The surface that this minibinder covered on its target, a carboxypeptidase regulatory-like domain-containing protein, ran along an exposed β-strand edge. At one end lay a turn rich in polar and charged residues, and at the other, two loops presented a phenylalanine and a tyrosine.

Target sequence: MIGRVISENTGQPLAHTTVRLAEVVRQGNEGAFVLDTAFSPGDITDDQGYFRFENVDAKEYVIVIGDVYNAYQIISEPSGKARVWKAEPDQVLDVGELRVNLSP

Starting binder, 92 residues: SYSKESIFYIIILEKIYNKLKEKVEKRRKELSKEELIFYEKVLVSLKDFRKLLIDNPNLKDSEIEEYHDIYQPKDFKSPHGGFLIGPFKDNQ

The predicted pose of the binder on its target:
Amino acid sequence: MIGRVISENTGQPLAHTTVRLAEVVRQGNEGAFVLDTAFSPGDITDDQGYFRFENVDAKEYVIVIGDVYNAYQIISEPSGKARVWKAEPDQVLDVGELRVNLSP
Amino acid sequence: SYSKESIFYIIILEKIYNKLKEKVEKRRKELSKEELIFYEKVLVSLKDFRKLLIDNPNLKDSEIEEYHDIYQPKDFKSPHGGFLIGPFKDNQ
Repeated sequence: MIGRVISENTGQPLAHTTVRLAEVVRQGNEGAFVLDTAFSPGDITDDQGYFRFENVDAKEYVIVIGDVYNAYQIISEPSGKARVWKAEPDQVLDVGELRVNLSP
Repeated sequence: SYSKESIFYIIILEKIYNKLKEKVEKRRKELSKEELIFYEKVLVSLKDFRKLLIDNPNLKDSEIEEYHDIYQPKDFKSPHGGFLIGPFKDNQ
């Protein structure tokens, strides 16, 4: 899985920022995403806002940008619902540019 | 009587609890003592929230959301772990 984080306020890359994959747990057409720091995949964006995850399990994920202890954002659809990505075992999933507003 | 939101949480919290408990037990040797203490607190919090919902069938959705925030382990600000749950519903 690869992508890039852009600051919505500045239009500039959001560098040195944590990106985590929260596993989806489903109940019918509803579900919850679960993020834990010991088991959830994590990466830190580079100087240009790029991140990558290698060997991601073939599961559904929600993307969380930032620090869950301070300031974070759940990547969501325009409706406000968390956006779900499905990782495939032998494919590189490009999630594109993710726009966030984590400024104080 | 239980709302749809209460029933959803009662079911999903049990699934999340069981998955987390299995992950912790399977990888116990990979976790530090401090991480194990943190995840045991998370497991207790999930169980307590679920029990609160079971014992209180007439909670409003707003009250359920307030309790979700109270039992959210983000209050366990620890260098050894963090835990976040966010419910969602797929659009059809």

All structures and binding effects described here were computed, and none was measured.

In the starting model, the binder laid its own strand alongside the target's, with L84, G86 and F88 making backbone hydrogen bonds to target L35, F33 and G31. The loop before that strand met target T37 and Y69, and D90, just after it, formed a salt bridge with target R26. The binder's first helix lay across target V25 and reached to target F39. This design served as the first reference, against which mutants were compared until one displaced it. Below, target residues are always labelled as such, and all others belong to the binder.

The first mutant combined V24→A, K77→E, H80→Y and K89→A, and predicted affinity decreased. K89, at the end of the strand, had formed a salt bridge with target E30, which alanine could not supply. In the loop, E77 gave up the lysine's packing against target Y69, while Y80 only grazed target T37 and A38. On the first helix, both A24 and nearby L20 drew back from target F39. Any of these losses could have contributed.

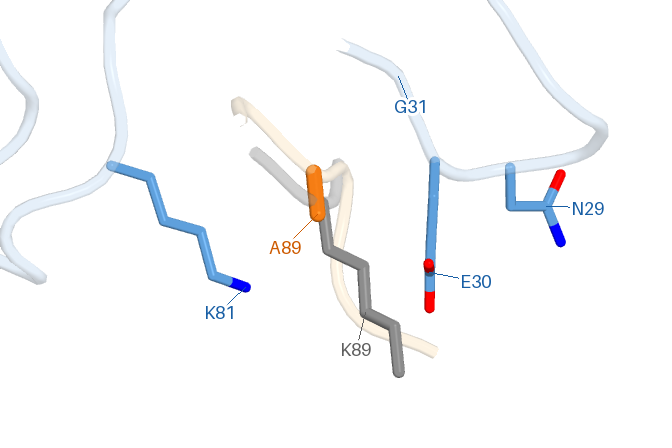
K89→A beside target N29, E30, G31 and K81, with the old side chain in gray, the new one in orange and target residues in blue. Dashes in these pictures mark polar contacts in a single prediction; the description keeps to bonds found in a majority of the models.

V24→E on its own left predicted affinity about the same. The valine had rested against target F39, whereas glutamate found no lasting partner, and L20 again lost touch with the ring. This bit of packing seemed dispensable, which suggests that the previous decrease owed more to the other changes. The starting design remained the reference.

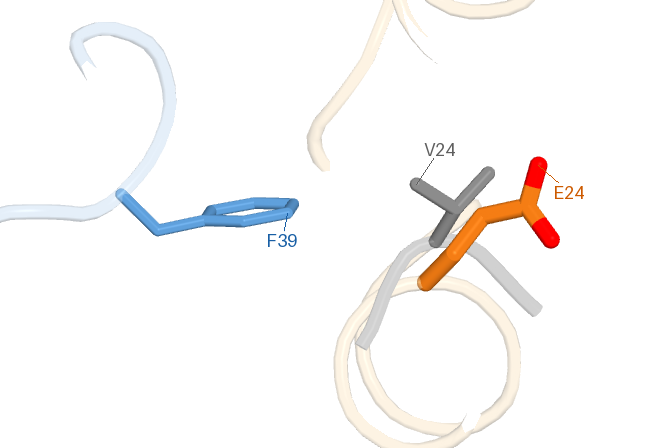
V24→E shown with target F39.

With F8→L, K77→E and S78→D, predicted affinity decreased. Near the start of the first helix, leucine kept the phenylalanine's contact with target E30 but exchanged target G31 for Q27. The loop lost both the packing of K77 and the backbone hydrogen bond of S78 to target Y69, and the K89 salt bridge disappeared too. Both mutants carrying K77→E had now fallen behind, although neither isolated it.

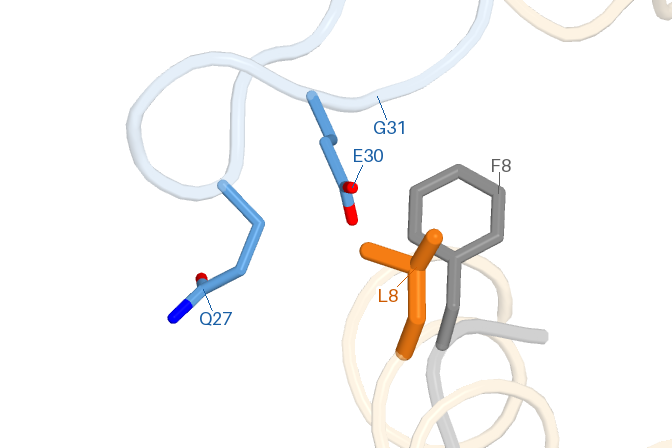
F8→L near target Q27, E30 and G31.

K15→Y, Y39→N, L84→W and G86→Y together made little difference to predicted affinity. The new aromatic rings on the strand spread across the target, both reaching target I74, and the binder shifted its position. Meanwhile Y15 hydrogen-bonded to target E23 in place of target R26 and Q27. On the second helix, N39 bonded to target T37 but surrendered the tyrosine's broad contact with target D36, A38 and F39. Gains and losses may have cancelled, and the changes were not kept.

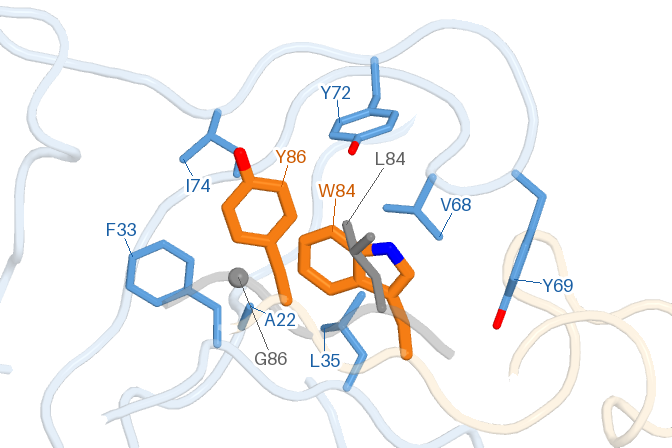
L84→W and G86→Y among target residues including F33, L35, V68, Y72 and I74.

The combination of K15→L, Y39→F and D90→N brought a large decrease in predicted affinity. Each change removed polar interactions. Leucine could not reproduce the hydrogen bonds from K15 to target Q27 and the backbone of target R26. Phenylalanine at position 39 preserved the packing but lacked the hydroxyl for bonding to target D36 and A38. N90 lost both the salt bridge to target R26 and the backbone pairing with target N29. These bonds probably mattered collectively, though their individual shares are unknown.

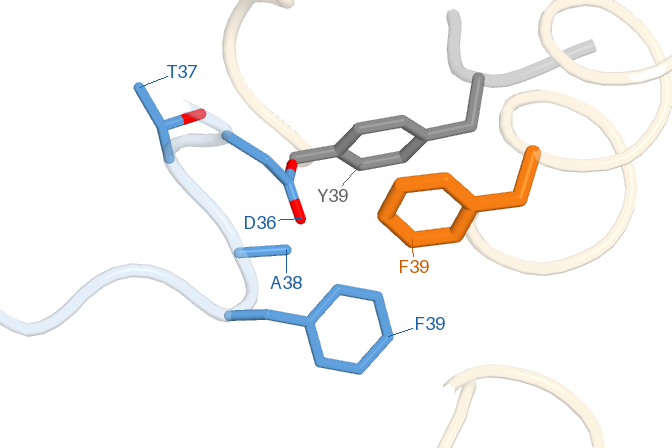
Y39→F next to target D36, T37, A38 and F39.

After the single change L84→Y, predicted affinity was essentially unchanged. Leucine had packed against target F33, L35 and Y72, while tyrosine lay against target F33 and V68 and hydrogen-bonded to target Y72. The backbone pairing with target L35 survived, as it had with tryptophan, suggesting that the main chain counted for more here than the side chain. The reference kept its leucine.

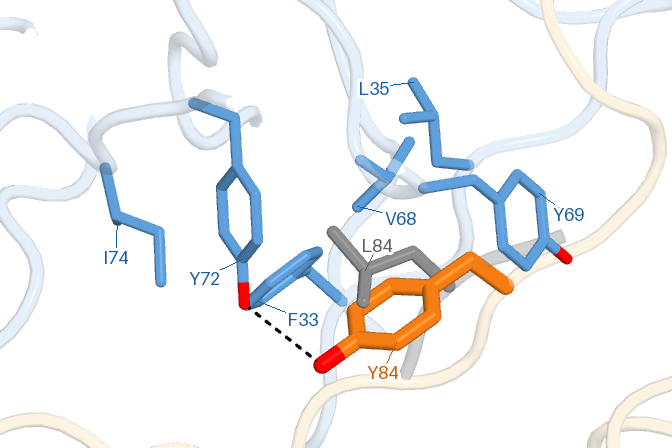
L84→Y with target F33, L35, V68, Y69, Y72 and I74.

P87→T, within the binder's strand, produced a large increase in predicted affinity. The contacts did not explain it: proline only brushed target G31 and A32, and threonine added just a light touch on target F33. A plausible reason lies in the backbone. Proline lacks an amide hydrogen and fits poorly in a regular β-strand, whereas β-branched threonine favors that shape, so it may have steadied the segment that paired with the target. This mutant became the reference.

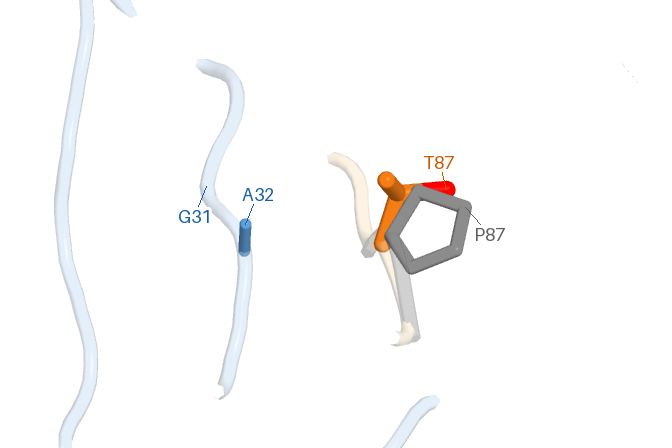
P87→T opposite target G31 and A32.

On that background, F8→W, L31→F, I85→L and D90→Y decreased predicted affinity. W8 added a hydrogen bond to the backbone of target Q27, F31 extended its packing from target F39 to A38, and position 85 stayed marginal. Y90, however, replaced the aspartate's salt bridges to target R26 and K81, and its backbone bond to target N29, with packing on target R26 and E30. That loss may have outweighed what the larger rings added.

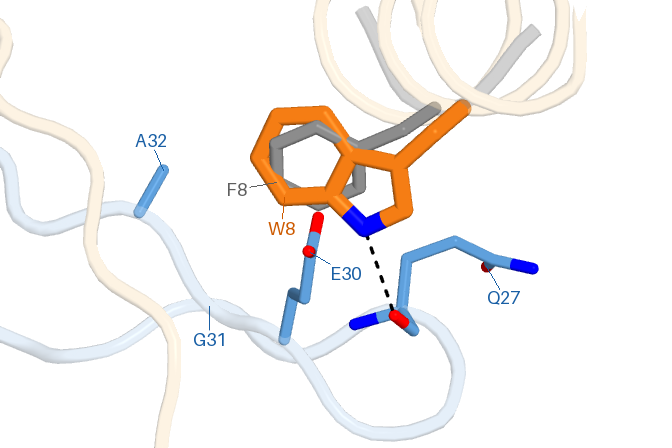
F8→W beside target Q27, E30, G31 and A32.

When L31→K was tried alone, predicted affinity decreased. This residue sat in the loop after the first helix, and both side chains packed against target F39, so no lost contact accounted for the result. Leucine's branched hydrocarbon may simply be a better neighbor for an aromatic ring than a flexible chain whose charged tip needs water.

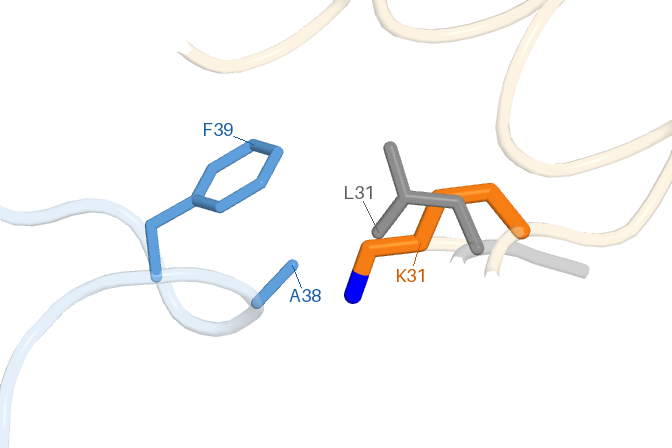
L31→K near target A38 and F39.

The next mutant carried K19→I, G82→F and G86→N, and its predicted affinity increased. I19 gave up a salt bridge with target E23 but stayed against target V25, a suitable partner for a nonpolar side chain. The two former glycines kept their backbone hydrogen bonds and gained packing, F82 against target L35, V68 and Y69, and N86 against target F33. Covering more nonpolar surface probably helped, although this mutant alone could not apportion the credit. All three changes entered the reference.

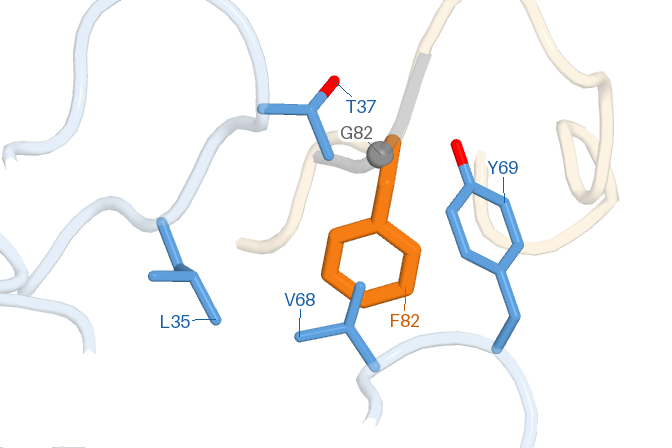
G82→F with target L35, T37, V68 and Y69.

E14→K, E22→K and L53→I had no appreciable effect on predicted affinity. The first two reversed charges on the first helix, and the third was a conservative swap on the second. None of these positions engaged the target steadily before or after, which fits the outcome, and the reference stayed as it was.

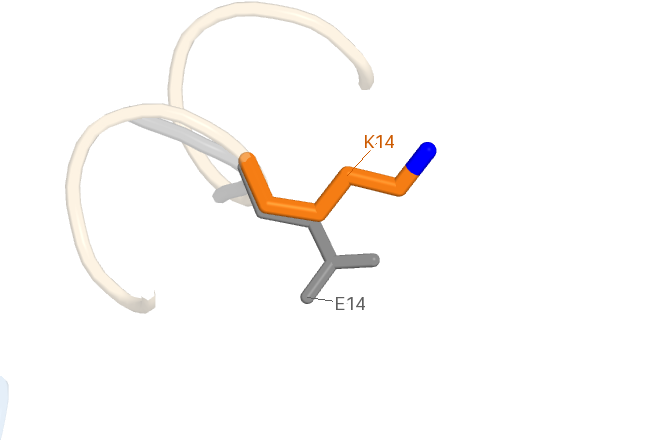
E14→K on the binder, with no target residue near enough to be drawn.

For D69→K, D75→Y and L84→S, predicted affinity also held level. Positions 69 and 75, on the third helix, had no stable contact with the target. In this reference, L84 was already contributing only its backbone bond to target L35, which serine made as well. Position 84 thus appeared to accept a small polar residue as readily as an aromatic one. The mutant was not adopted.

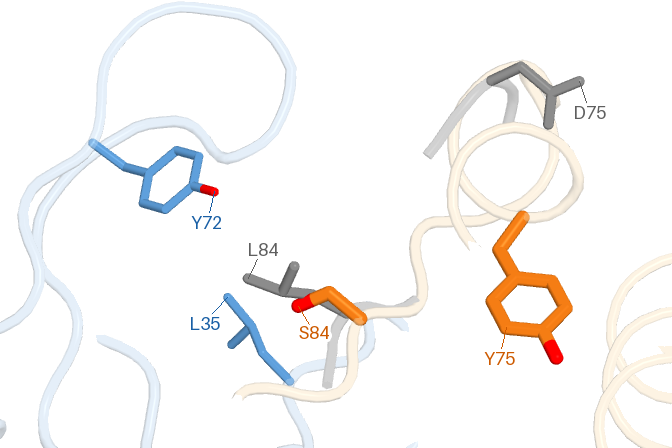
L84→S and D75→Y shown with target L35 and Y72.

Introducing K4→M, I16→P, N86→K and F88→V decreased predicted affinity sharply. F88 had spread its ring over target V24, R26, G31, A32 and F33. The smaller valine retained only target G31 from that set, touching target K81 and V84 instead, and nearby D90 lost its bonds to target N29 and K81. Proline at position 16 lost contact with target V25 and probably strained the first helix. Positions 4 and 86 changed little in their contacts, leaving the missing ring and the proline as the likelier causes.

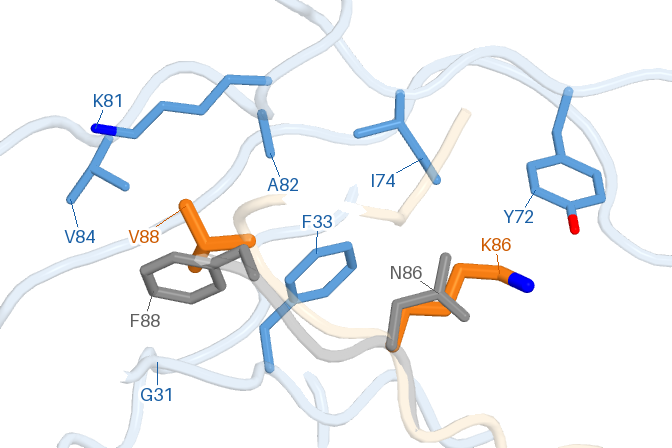
F88→V and N86→K among target residues including G31, F33, K81 and V84.

With E25→K, E65→K, P73→E and L84→S, predicted affinity increased. The contacts offered little explanation, since the three helical positions had no steady target partner and S84 simply kept the backbone bond to target L35. Elsewhere, Y39 and N86 gained hydrogen bonds to the backbones of target T37 and F33, while some packing was lost. L84→S had already appeared in a neutral mutant, so the benefit may have come from within the binder, perhaps from removing a proline from the third helix. All four changes were carried into the new reference.

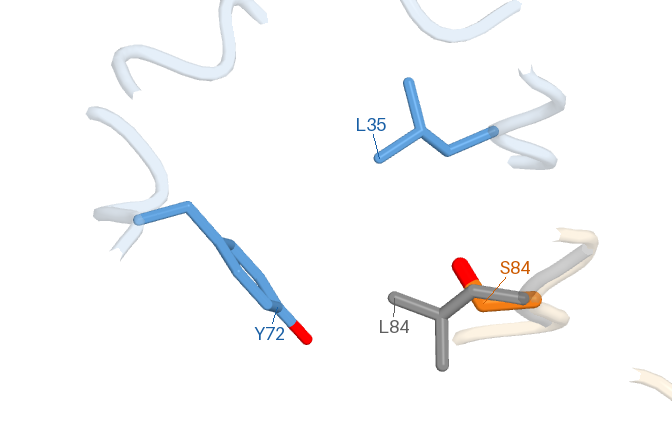
L84→S beside target L35 and Y72.

K23→D, V24→H, P79→V and G81→L led to a steep decrease in predicted affinity. K23 had formed a salt bridge with target E23, and aspartate removed it, putting a negative charge where a positive one had fitted. H24 made only glancing contact with target F39, though losing that packing had been tolerated earlier. In the loop, V79 stayed peripheral and L81 kept its backbone bond to target Y69, but the bond from S78 gave way to one from H80. Both the charge reversal and an altered loop shape are plausible causes.

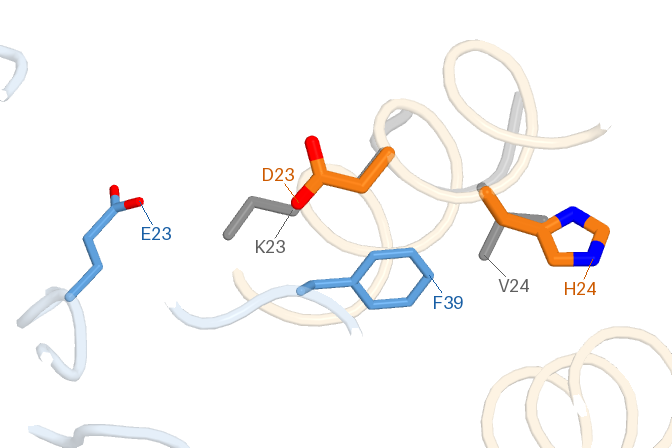
K23→D and V24→H with target E23 and F39.

Y39→Q by itself left predicted affinity roughly where it was. Glutamine preserved the hydrogen bond to target D36 and the packing on target F39, while dropping the tyrosine's contacts with target T37 and A38. An aromatic ring therefore seemed unnecessary here. Hydrogen bonding may have been the more useful property, as asparagine had also featured in a neutral mutant and phenylalanine in a much poorer one. The reference retained tyrosine.

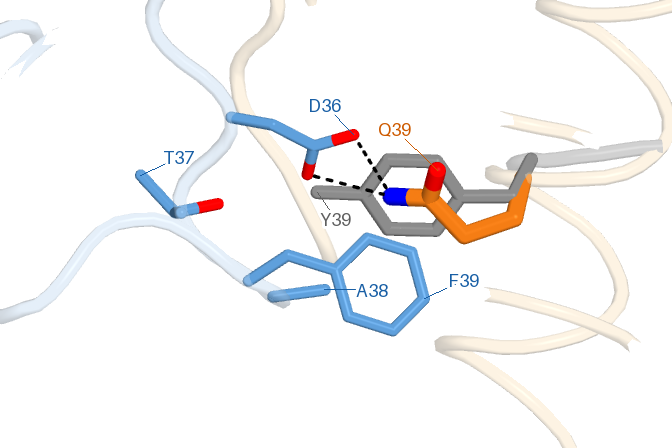
Y39→Q next to target D36, T37, A38 and F39.

A mutant bearing F8→Q, K15→R and F83→Y showed decreased predicted affinity. Q8 no longer covered target G31, where the absence of a side chain leaves room for a flat ring to approach the backbone. R15 kept the lysine's contacts with target V25 and R26 but missed the hydrogen bond to target Q27. Y83 lay against target V34 and D36 just as phenylalanine had, so suspicion falls mainly on the two helix changes.

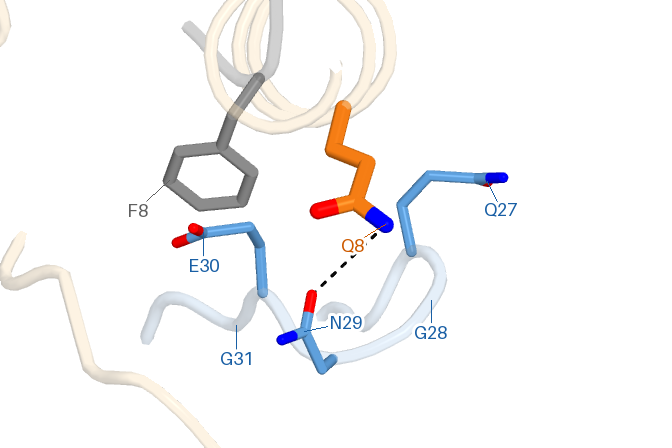
F8→Q along target Q27, G28, N29, E30 and G31.

Making I11→L, F82→Y and D90→R together did not appreciably move predicted affinity. L11 still touched target Q27, and Y82 matched the phenylalanine's packing against target V68 and Y69. R90 lost the salt bridges to target R26 and K81 but, unlike asparagine and tyrosine earlier, kept the backbone bond to target N29. That bond may have mattered more than the negative charge. These changes were not retained.

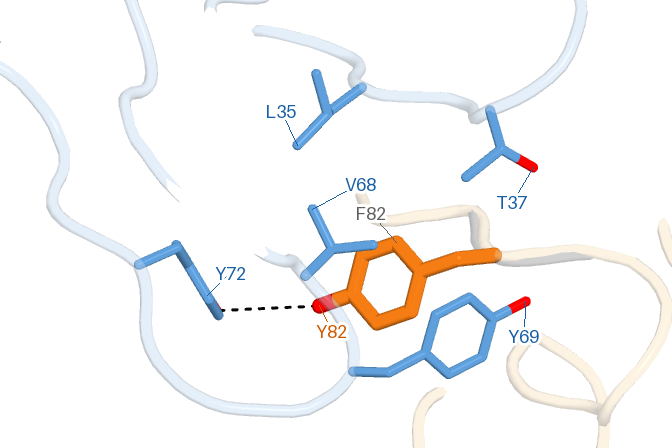
F82→Y with target L35, T37, V68, Y69 and Y72.

F82→G, which restored the starting residue, decreased predicted affinity. Glycine still hydrogen-bonded to target T37, but the packing against target V68 and Y69 vanished, along with the backbone bonds from positions 78, 81 and 82 to target Y69. This single change isolated the contribution of the ring, which probably both covered nonpolar surface and held the loop in place. F82 stayed.

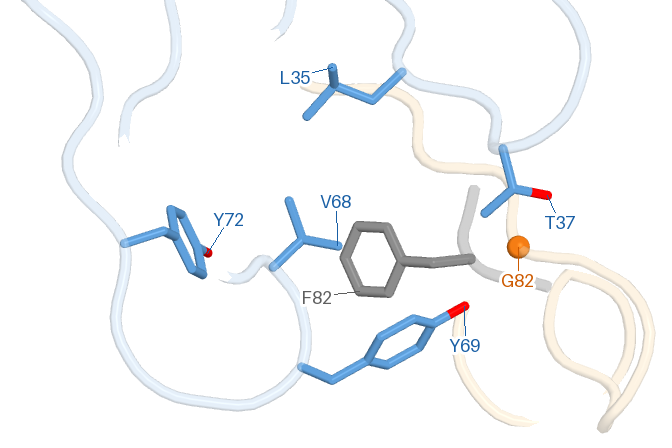
F82→G with target L35, T37, V68, Y69 and Y72.

The best design overall carried K19→I, E25→K, E65→K, P73→E, G82→F, L84→S, G86→N and P87→T. Its predicted affinity was far higher than that of the starting binder, and its interface was modelled with confidence.

Final sequence: SYSKESIFYIIILEKIYNILKEKVKKRRKELSKEELIFYEKVLVSLKDFRKLLIDNPNLKDSEIKEYHDIYQEKDFKSPHGFFSINTFKDNQ

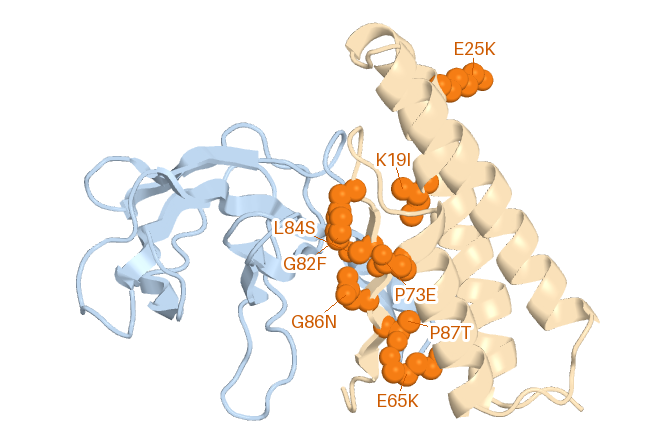
The whole final complex, with the target in pale blue, the binder in pale orange and the side chains that differ from the start as orange spheres.

For this target, the predictions favored a regular binder strand, paired through positions 84, 86 and 88 with the backbone of target L35, F33 and G31. Threonine in place of proline at 87 gave the clearest gain, while 84 accepted side chains of very different sizes. Just before the strand, position 82 called for an aromatic ring, phenylalanine or tyrosine, against target V68 and Y69. Beside target F39, leucine was preferred to lysine at 31, whereas 24 tolerated glutamate and 39 could be tyrosine or glutamine, both able to hydrogen-bond to target D36.

More tentatively, because the evidence came from combined changes, the predictions favored phenylalanine at 8 and 88 around target G31, and lysines at 15, 23, 77 and 89 facing target Q27, E23, Y69 and E30 respectively. They argued against proline in the strand or the first helix, stripping the rings from 82 or 88, an acidic residue opposite target E23, and changes that pulled the loop off target Y69 or broke the backbone bond between position 90 and target N29.